Researcher: A methionine at the very tip of the chain marks this site on Gar1, an H/ACA RNA-protein complex protein from unclassified Candidatus Bathyarchaeota.

The target is: MKRLQRVGHVLHLSSNRNLIVRAEGRLPKIGWKAVDENLKVVGEIFDIIGPVSSPYISIRPKTQNIESFVGKPVYVIVPSHEREKRKR

The starting antibody Fv is: VH: QVQLVQSGAEVKKPGSSVKVSCKASGGTFSNDDISWVRQAPGQGLEYLGYIDLSDGVANYNEKFKGRVTITADKSTSTAYMELSSLRSEDTAVYYCARLIENEYHVGDGLDVWGQGTMVTVSS VL: DVVMTQSPLSLPVTLGQPASISCRSSQSLQDPVLDLLLNWFQQRPGQSPRRLIYKVSNRDSGVPDRFSGSGSGTDFTLKISRVEAEDVGVYYCMQMQDDSETFGQGTKLEIK

This is the structural model for those sequences.
């Protein structure tokens, strides 16, 4: 894994205390690692939900104090085979 | 203390191929990336491509796609770069460099460099 | 299509004096965090490049504290507070972008 991709900003927490992010670009895939604005891993992509025209990303956290992420950007680590497809 | 040790200098004719090796010493490869960078005499650094050791997938600078092949053998902790259809403008020092990447190191640049391999292309 | 532009390309400096090297990206990655994937390398005469600074301002292990990096957006700077004879060489910035590594042209530091 070599490339970071911005997902969006955390809007709120779900009832199951996942981070809910409105997707701002290419959708990540389930299981990709999520990193915060300090480039530390904070969780992983759990699900992609909501309408096709305005999808949301659910992130399962692996850290404490997850309320502090509301309003902050989140990124994913993109596997190299996914990046290679982009060059076509 | 990991070091990258490259194969020796090579003199090649136009139209031939060269394969440069890059071996980890004092450690092994992990899920890091190995990048290849060249430097023509008196010129700057030029990126060729990398291989991601976690899945074995290589990515190439578009300028060199089609002529460069990057591979690795984890059992020998060795990466390889092969450049085909050599021309005089391919005369350069070729470097391998490691980008460490794991849950603690994300986006850290090229932290370890090989000693370089001079490739001279002349008729 | 991103170009990293260094200034100056040649930098003669008196021993013990400060030096400053600029690096500018032709375009932002449109993200303030991703723009910070900017590294500095030193290449002494006849040697391989050596990483000095990663992620704009993080000094690598064994790098003297007279070296410092700063910047944001498209503008980045490497500073040497007091130049020593061993600092002679060429300095490169490099930004990690989409599947690529883009180097500046290099700045040759020489002692006057």
């Amino acid at each position: 894994m070599k490339r970071l991709q911005r997902v969006g900003h955390v809007l709120h927490l779900s009832s199951n205390r996942n981070l809910i992010v409105r997707a701002e670009g290419r959708l990540p895939k389930i299981g990709w690692k999520a990193v915060d604005e300090n480039l530390k891993v904070v969780g992983e992509i759990f699900d992609i939900i909501g309408p096709v025209s305005s999808p949301y990303i659910s992130i399962r956290p692996k850290t404490q104090n997850i309320e502090s992420f509301v309003g902050k950007p989140v990124y994913v680590i993109v596997p190299s085979h996914e990046r290679e497809k982009r060059k076509r | 203390q990991v070091q990258l040790v490259q194969s020796g200098a090579e003199v090649k004719k136009p139209g031939s191929s060269v394969k440069v090796s890059c071996k980890a010493s004092g450690g092994t490869f992990s899920n890091d990336d190995i990048s290849w960078v060249r430097q023509a005499p008196g010129q700057g650094l030029e990126y060729l491509g990398y291989i991601d050791l976690s899945d074995g997938v290589a990515n190439y600078n578009e300028k060199f796609k089609g002529r460069v092949t990057i591979t690795a053998d984890k059992s020998t902790s060795t990466a390889y770069m092969e450049l085909s259809s050599l021309r005089s403008e391919d005369t350069a020092v070729y470097y391998c460099a490691r980008l460490i990447e794991n849950e603690y190191h994300v986006g850290d640049g090229l932290d370890v460099w090989g000693q370089g391999t001079m490739v001279t292309v002349s008729s | 299509d991103v170009v990293m532009t260094q200034s100056p390309l040649s930098l003669p400096v008196t021993l013990g004096q400060p030096a400053s090297i600029s690096c500018r990206s032709s375009q932002s990655l449109q993200d303030p965090v991703l723009d910070l994937l900017l590294n500095w390398f030193q290449q002494r005469p006849g040697q391989s490049p050596r990483r000095l600074i990663y992620k704009v301002s993080n000094r690598d292990s064994g790098v003297p504290d007279r070296f410092s990096g700063s910047g944001s957006g498209t503008d980045f700077t490497l500073k040497i507070s007091r130049v020593e004879a061993e600092d002679v060489g060429v300095y490169y910035c490099m930004q990690m972008q989409d599947d690529s590594e883009t180097f500046g042209q290099g700045t040759k530091l020489e002692i006057k």

Modeller: Every structure and binding effect here is computed, and none is measured. H: and L: mark the heavy and light chains, and unprefixed residues are the target's. Numbering is sequential along each chain.

Researcher: We begin with H:serine 35 to glutamine, where the serine has no lasting target contact. Does the variant gain or lose affinity?

Modeller: It gains predicted affinity and becomes the running best. The glutamine has no lasting contact either, so contacts don't explain the gain.

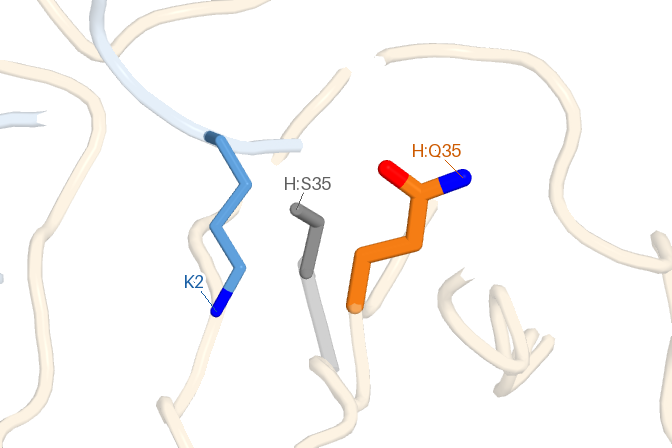
H:serine 35 to glutamine near Lys2, with the old side chain gray, the new orange and the target blue. Dashes in these pictures mark polar contacts in a single prediction; the text goes by what most predictions agree on, which may be fewer bonds.

Researcher: H:Asp33 hydrogen-bonds to the Met1 backbone, and L:Asp98 salt-bridges Arg3. True or false: H:aspartate 33 to serine with L:aspartate 98 to threonine changes binding very little.

Modeller: False; predicted binding deteriorates sharply, and both are dropped. No reliable complex emerges. Removing two acids beside the target's basic N-terminal stretch probably costs electrostatic attraction.

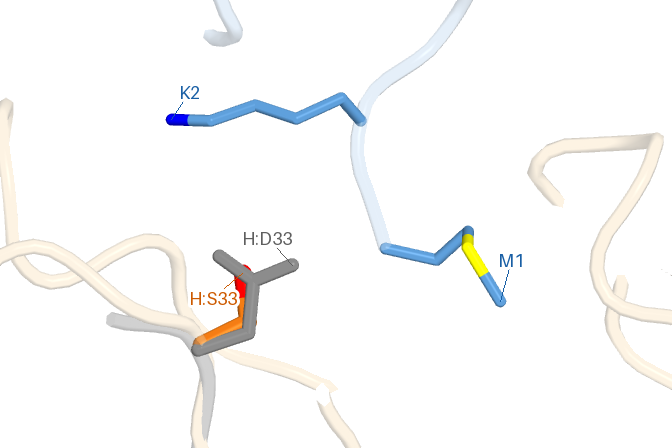
H:aspartate 33 to serine, with Met1 and Lys2.

Researcher: H:Glu103 grazes Val41, while L:Asp99 pairs with Arg83 and Lys87. Would H:glutamate 103 to tyrosine plus L:aspartate 99 to asparagine mature affinity?

Modeller: No, predicted affinity erodes badly, so neither stays. The binding geometry is uncertain. Neutral asparagine cannot form those salt bridges, though the bulky tyrosine could also be responsible.

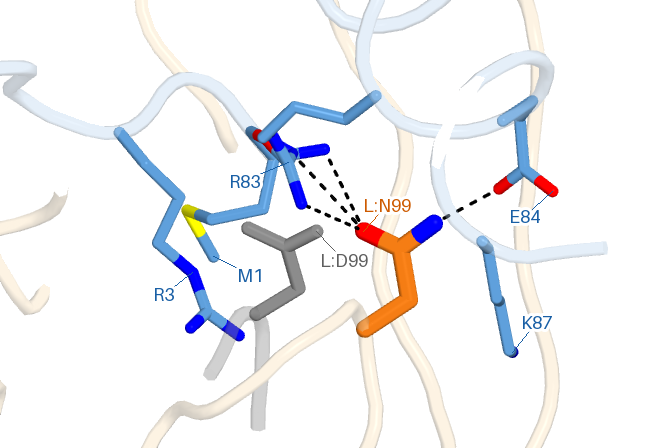
L:aspartate 99 to asparagine, with Arg3, Arg83 and Lys87.

Researcher: Take H:aspartate 33 to glutamate and H:aspartate 52 to asparagine. The aspartates hydrogen-bond to the Met1 backbone and Ser80, respectively. Stronger or weaker?

Modeller: Much weaker in the prediction, and both are discarded. There is no trustworthy placement to inspect, but these polar contacts may depend on exact reach or charge.

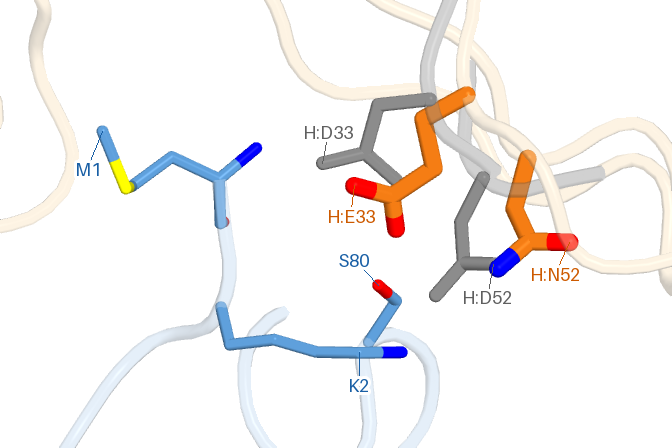
H:aspartate 33 to glutamate and H:aspartate 52 to asparagine, with Met1, Lys2 and Ser80.

Researcher: H:Glu101 rests against Lys2. Good or bad for binding: H:glutamate 101 to isoleucine?

Modeller: Bad, by a large computed margin, so glutamate stays. The new contacts are unresolved. A branched, wholly nonpolar side chain plausibly suits the neighbouring lysine poorly.

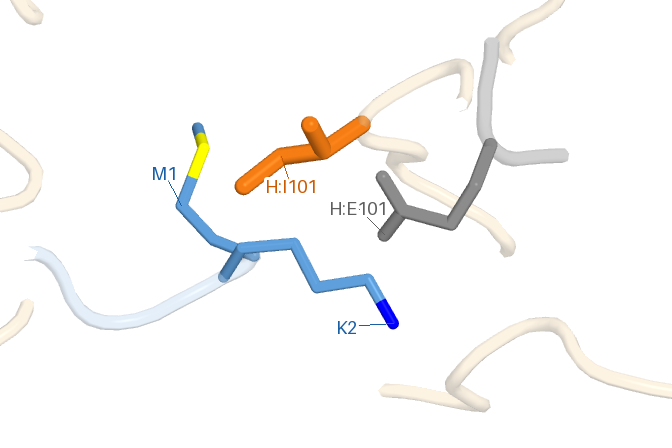
H:glutamate 101 to isoleucine, with Met1 and Lys2.

Researcher: This round combines H:leucine 99 to glutamate, H:glutamate 101 to tyrosine and H:tyrosine 104 to glutamate. The old residues touch Met1, Lys2 and the Val41 backbone, respectively. Does binding survive intact?

Modeller: Yes, and it is predicted to improve, giving a new running best. H:Glu99 adds a hydrogen bond to the Met1 backbone, H:Tyr101 still meets Lys2, and H:Glu104 keeps the backbone bond to Val41. L:Gln97 gains a bond to Arg3, while L:Asp99 loses its Arg83 salt bridge. Better hydrogen bonding around the N-terminus may help, though no single mutation can take the credit.

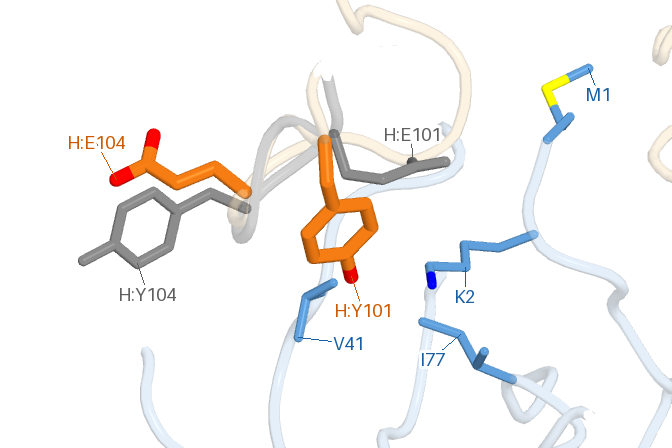
H:tyrosine 104 to glutamate and H:glutamate 101 to tyrosine, with Met1, Lys2 and Val41.

Researcher: L:Asp99 now lies against Lys87. Does L:aspartate 99 to glutamate gain or lose affinity?

Modeller: Neither; predicted affinity is about the same, and aspartate stays. Glutamate only brushes Arg83 and Lys87, so keeping the charge nearby may suffice.

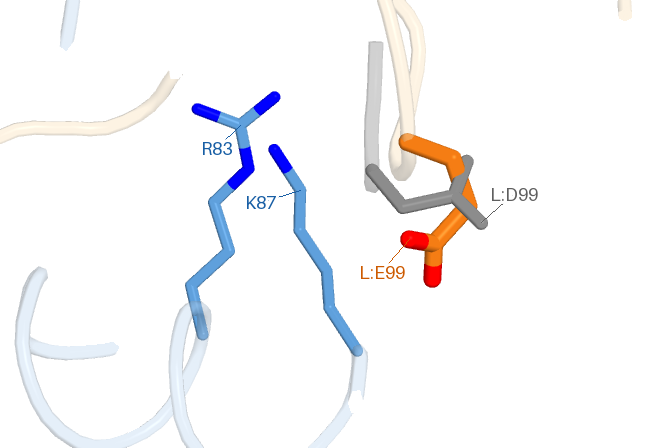
L:aspartate 99 to glutamate, with Arg83 and Lys87.

Researcher: H:Asn59 skims the helix around Arg83, H:Glu99 holds Met1, and L:Lys55 touches Leu39. True or false: H:asparagine 59 to tyrosine, H:glutamate 99 to methionine and L:lysine 55 to tyrosine together change little.

Modeller: False; modelled binding deteriorates, and none is kept. H:Tyr59 meets Glu84, and L:Tyr55 reaches Met1, Leu4, Leu39 and the Lys2 backbone. However, H:Met99 lets go of Met1, and H:Asp33 and H:Asp52 lose salt bridges to Lys2. Those polar losses seem to outweigh the added packing.

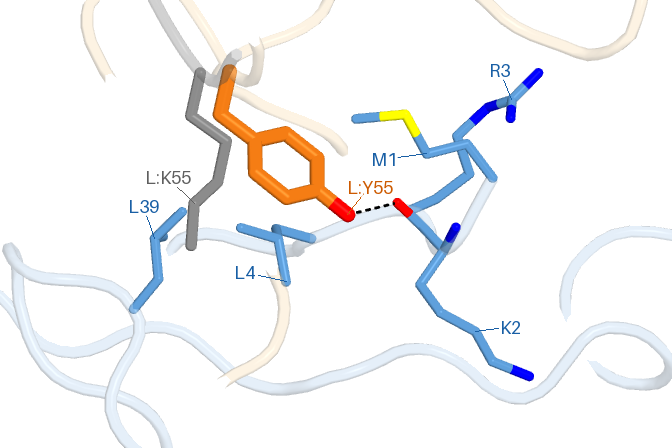
L:lysine 55 to tyrosine, with Met1, Lys2, Leu4 and Leu39.

Researcher: H:Asp108 makes no persistent target contact. Would H:aspartate 108 to threonine mature affinity?

Modeller: Yes, predicted affinity rises, and this becomes the running best. Threonine only grazes Met1. L:Lys55 gains a bond to the Asn38 backbone, while some contacts with Lys2, Leu39 and Arg83 disappear. That mixed exchange offers no clear explanation.

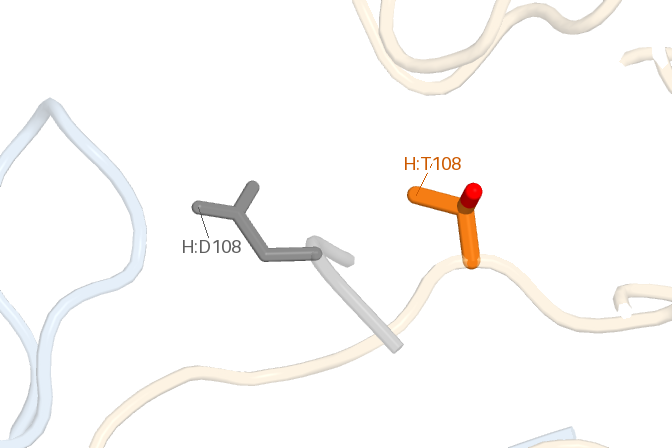
H:aspartate 108 to threonine, with no target residue close enough to draw.

Researcher: H:Asp33 pairs with Lys2, H:Glu104 bonds to Val41, and L:Lys55 contacts Asn38 and Leu39. Is the binder stronger or weaker with H:aspartate 33 to asparagine, H:glutamate 104 to methionine and L:lysine 55 to aspartate?

Modeller: It is predicted to be far weaker, so the running best stands. No dependable arrangement appears. Losing the Lys2 salt bridge is a plausible cause, but the other mutations may contribute.

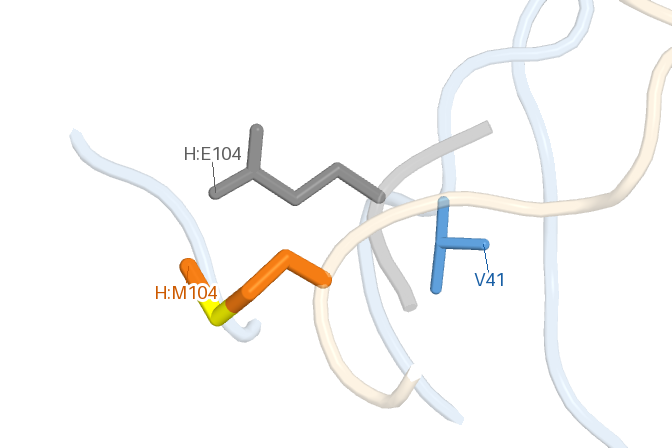
H:glutamate 104 to methionine, with Val41.

Researcher: L:Asp31 salt-bridges Arg6 and hydrogen-bonds to Tyr75, while L:Met96 touches Met1. Good or bad: L:aspartate 31 to glutamate with L:methionine 96 to proline?

Modeller: Very bad for predicted binding, and both are dropped. The Arg6 bridge and Met1 contact persist, but L:Glu31 and L:Leu34 no longer engage Tyr75. The longer acid may fit poorly, or proline may distort its loop.

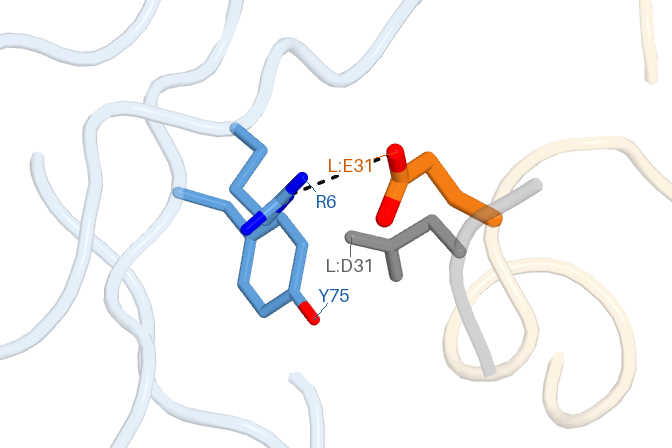
L:aspartate 31 to glutamate, with Arg6 and Tyr75.

Researcher: H:Asn59 now bonds to the Ser80 backbone and touches Arg83. H:Val106 nestles among Leu4, Val35 and Ile77, with a backbone bond to Leu39. Does binding survive H:asparagine 59 to leucine plus H:valine 106 to tyrosine?

Modeller: Yes, and computed binding improves, so both join the running best. Leucine lies along Ser80, Arg83 and Glu84. Tyrosine keeps the Leu39 bond, contacts Lys2, Leu4, Leu39 and Ile77, and hydrogen-bonds to the Lys2 backbone. Its ring and hydroxyl seem suited to a greasy patch with a polar rim, though either mutation could drive the gain.

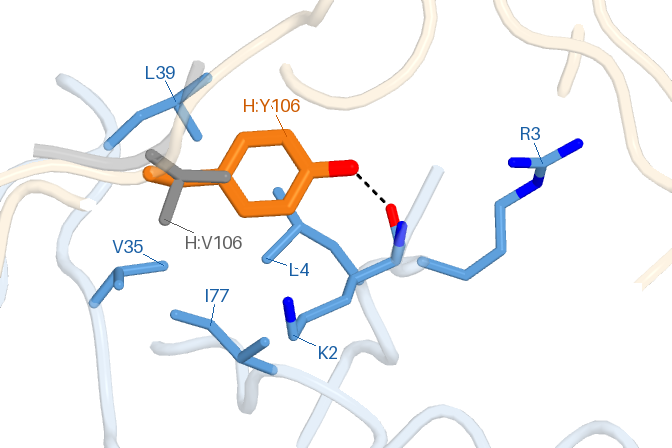
H:valine 106 to tyrosine, with Lys2, Leu4, Leu39 and Ile77.

Researcher: L:Met96 sits against Met1 and Arg3. Does L:methionine 96 to aspartate gain or lose affinity?

Modeller: Neither; expected affinity is roughly conserved, and methionine stays. Aspartate gives up that packing but bonds to Arg3 through its own backbone, and L:Gln97 shifts its hydrogen bond from Arg3 to Leu4. The exchanges apparently balance.

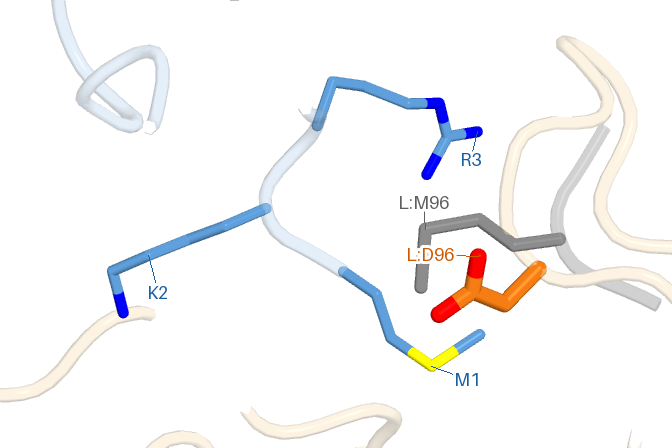
L:methionine 96 to aspartate, with Met1, Lys2 and Arg3.

Researcher: H:Tyr106 covers the greasy patch, H:Leu110 brushes Met1, and L:Glu101 holds Met1 and Arg3. True or false: H:tyrosine 106 to threonine, H:leucine 110 to isoleucine and L:glutamate 101 to aspartate make little difference.

Modeller: False; predicted binding deteriorates, and none carries forward. H:Thr106 retains only Ile77, H:Ile110 has no stable contact, and L:Asp101 keeps Arg3 but loses Met1. The backbone bond to Val41 also goes. The shorter threonine and aspartate probably lack the necessary reach.

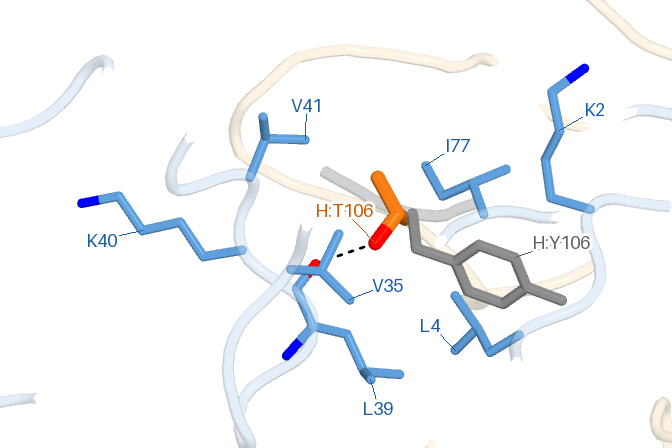
H:tyrosine 106 to threonine, with Leu4, Leu39, Val41 and Ile77.

Researcher: H:Tyr106 also bonds to the Lys2 and Leu39 backbones, and L:Leu34 leans on Leu4 and Tyr75. Would H:tyrosine 106 to proline with L:leucine 34 to tyrosine mature affinity?

Modeller: No, modelled affinity erodes severely, and both are discarded. The complex cannot be placed reliably. Proline lacks both the aromatic ring and a backbone NH, which may undo the pairing with Leu39, and L:Tyr34 may crowd its neighbours.

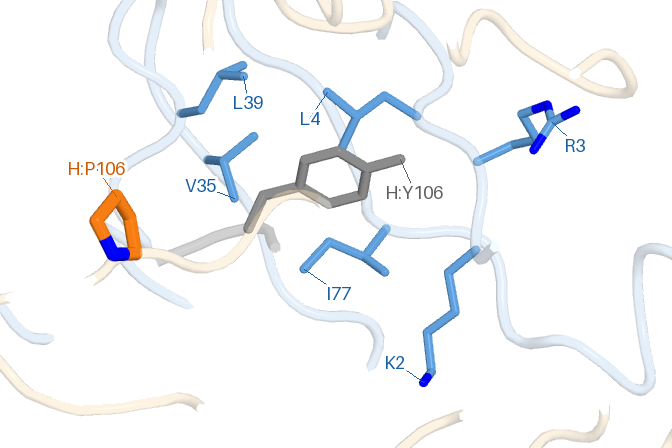
H:tyrosine 106 to proline, with Lys2, Leu4, Leu39 and Ile77.

Researcher: Which design ranks highest overall?

Modeller: The one from round twelve, predicted to bind far better than the start. It carries H:Gln35, H:Leu59, H:Glu99, H:Tyr101, H:Glu104, H:Tyr106 and H:Thr108.

Its sequence is: VH: QVQLVQSGAEVKKPGSSVKVSCKASGGTFSNDDIQWVRQAPGQGLEYLGYIDLSDGVALYNEKFKGRVTITADKSTSTAYMELSSLRSEDTAVYYCAREIYNEEHYGTGLDVWGQGTMVTVSS VL: DVVMTQSPLSLPVTLGQPASISCRSSQSLQDPVLDLLLNWFQQRPGQSPRRLIYKVSNRDSGVPDRFSGSGSGTDFTLKISRVEAEDVGVYYCMQMQDDSETFGQGTKLEIK

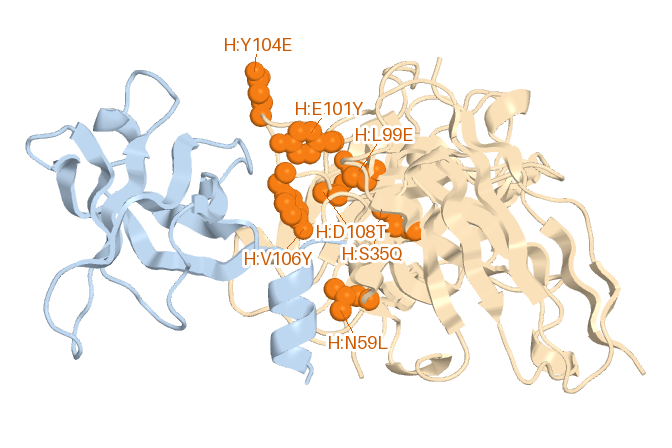
The whole final complex, target pale blue and binder pale orange, with side chains that differ from the start as orange spheres.

Researcher: What does this target want from a binder?

Modeller: The predictions favor acids around its N-terminus: H:Asp33 and H:Asp52 for Lys2, and the longer L:Glu101 for Met1 and Arg3. They favor aromatic H:Tyr106 across Leu4, Leu39 and Ile77, with its loop bonded backbone to backbone with Leu39 and Val41. Nonpolar H:Leu59 suits the helix at Ser80, Arg83 and Glu84, while short, acidic L:Asp31 links Arg6 and Tyr75 beside nonpolar L:Leu34.

They disfavor isoleucine in place of H:Glu101, along with variants that neutralize or resize those anchoring acids, shrink H:Tyr106 or put proline in the contact loops. Apart from the isoleucine, those warnings come from combined mutations, so each position's share remains an inference.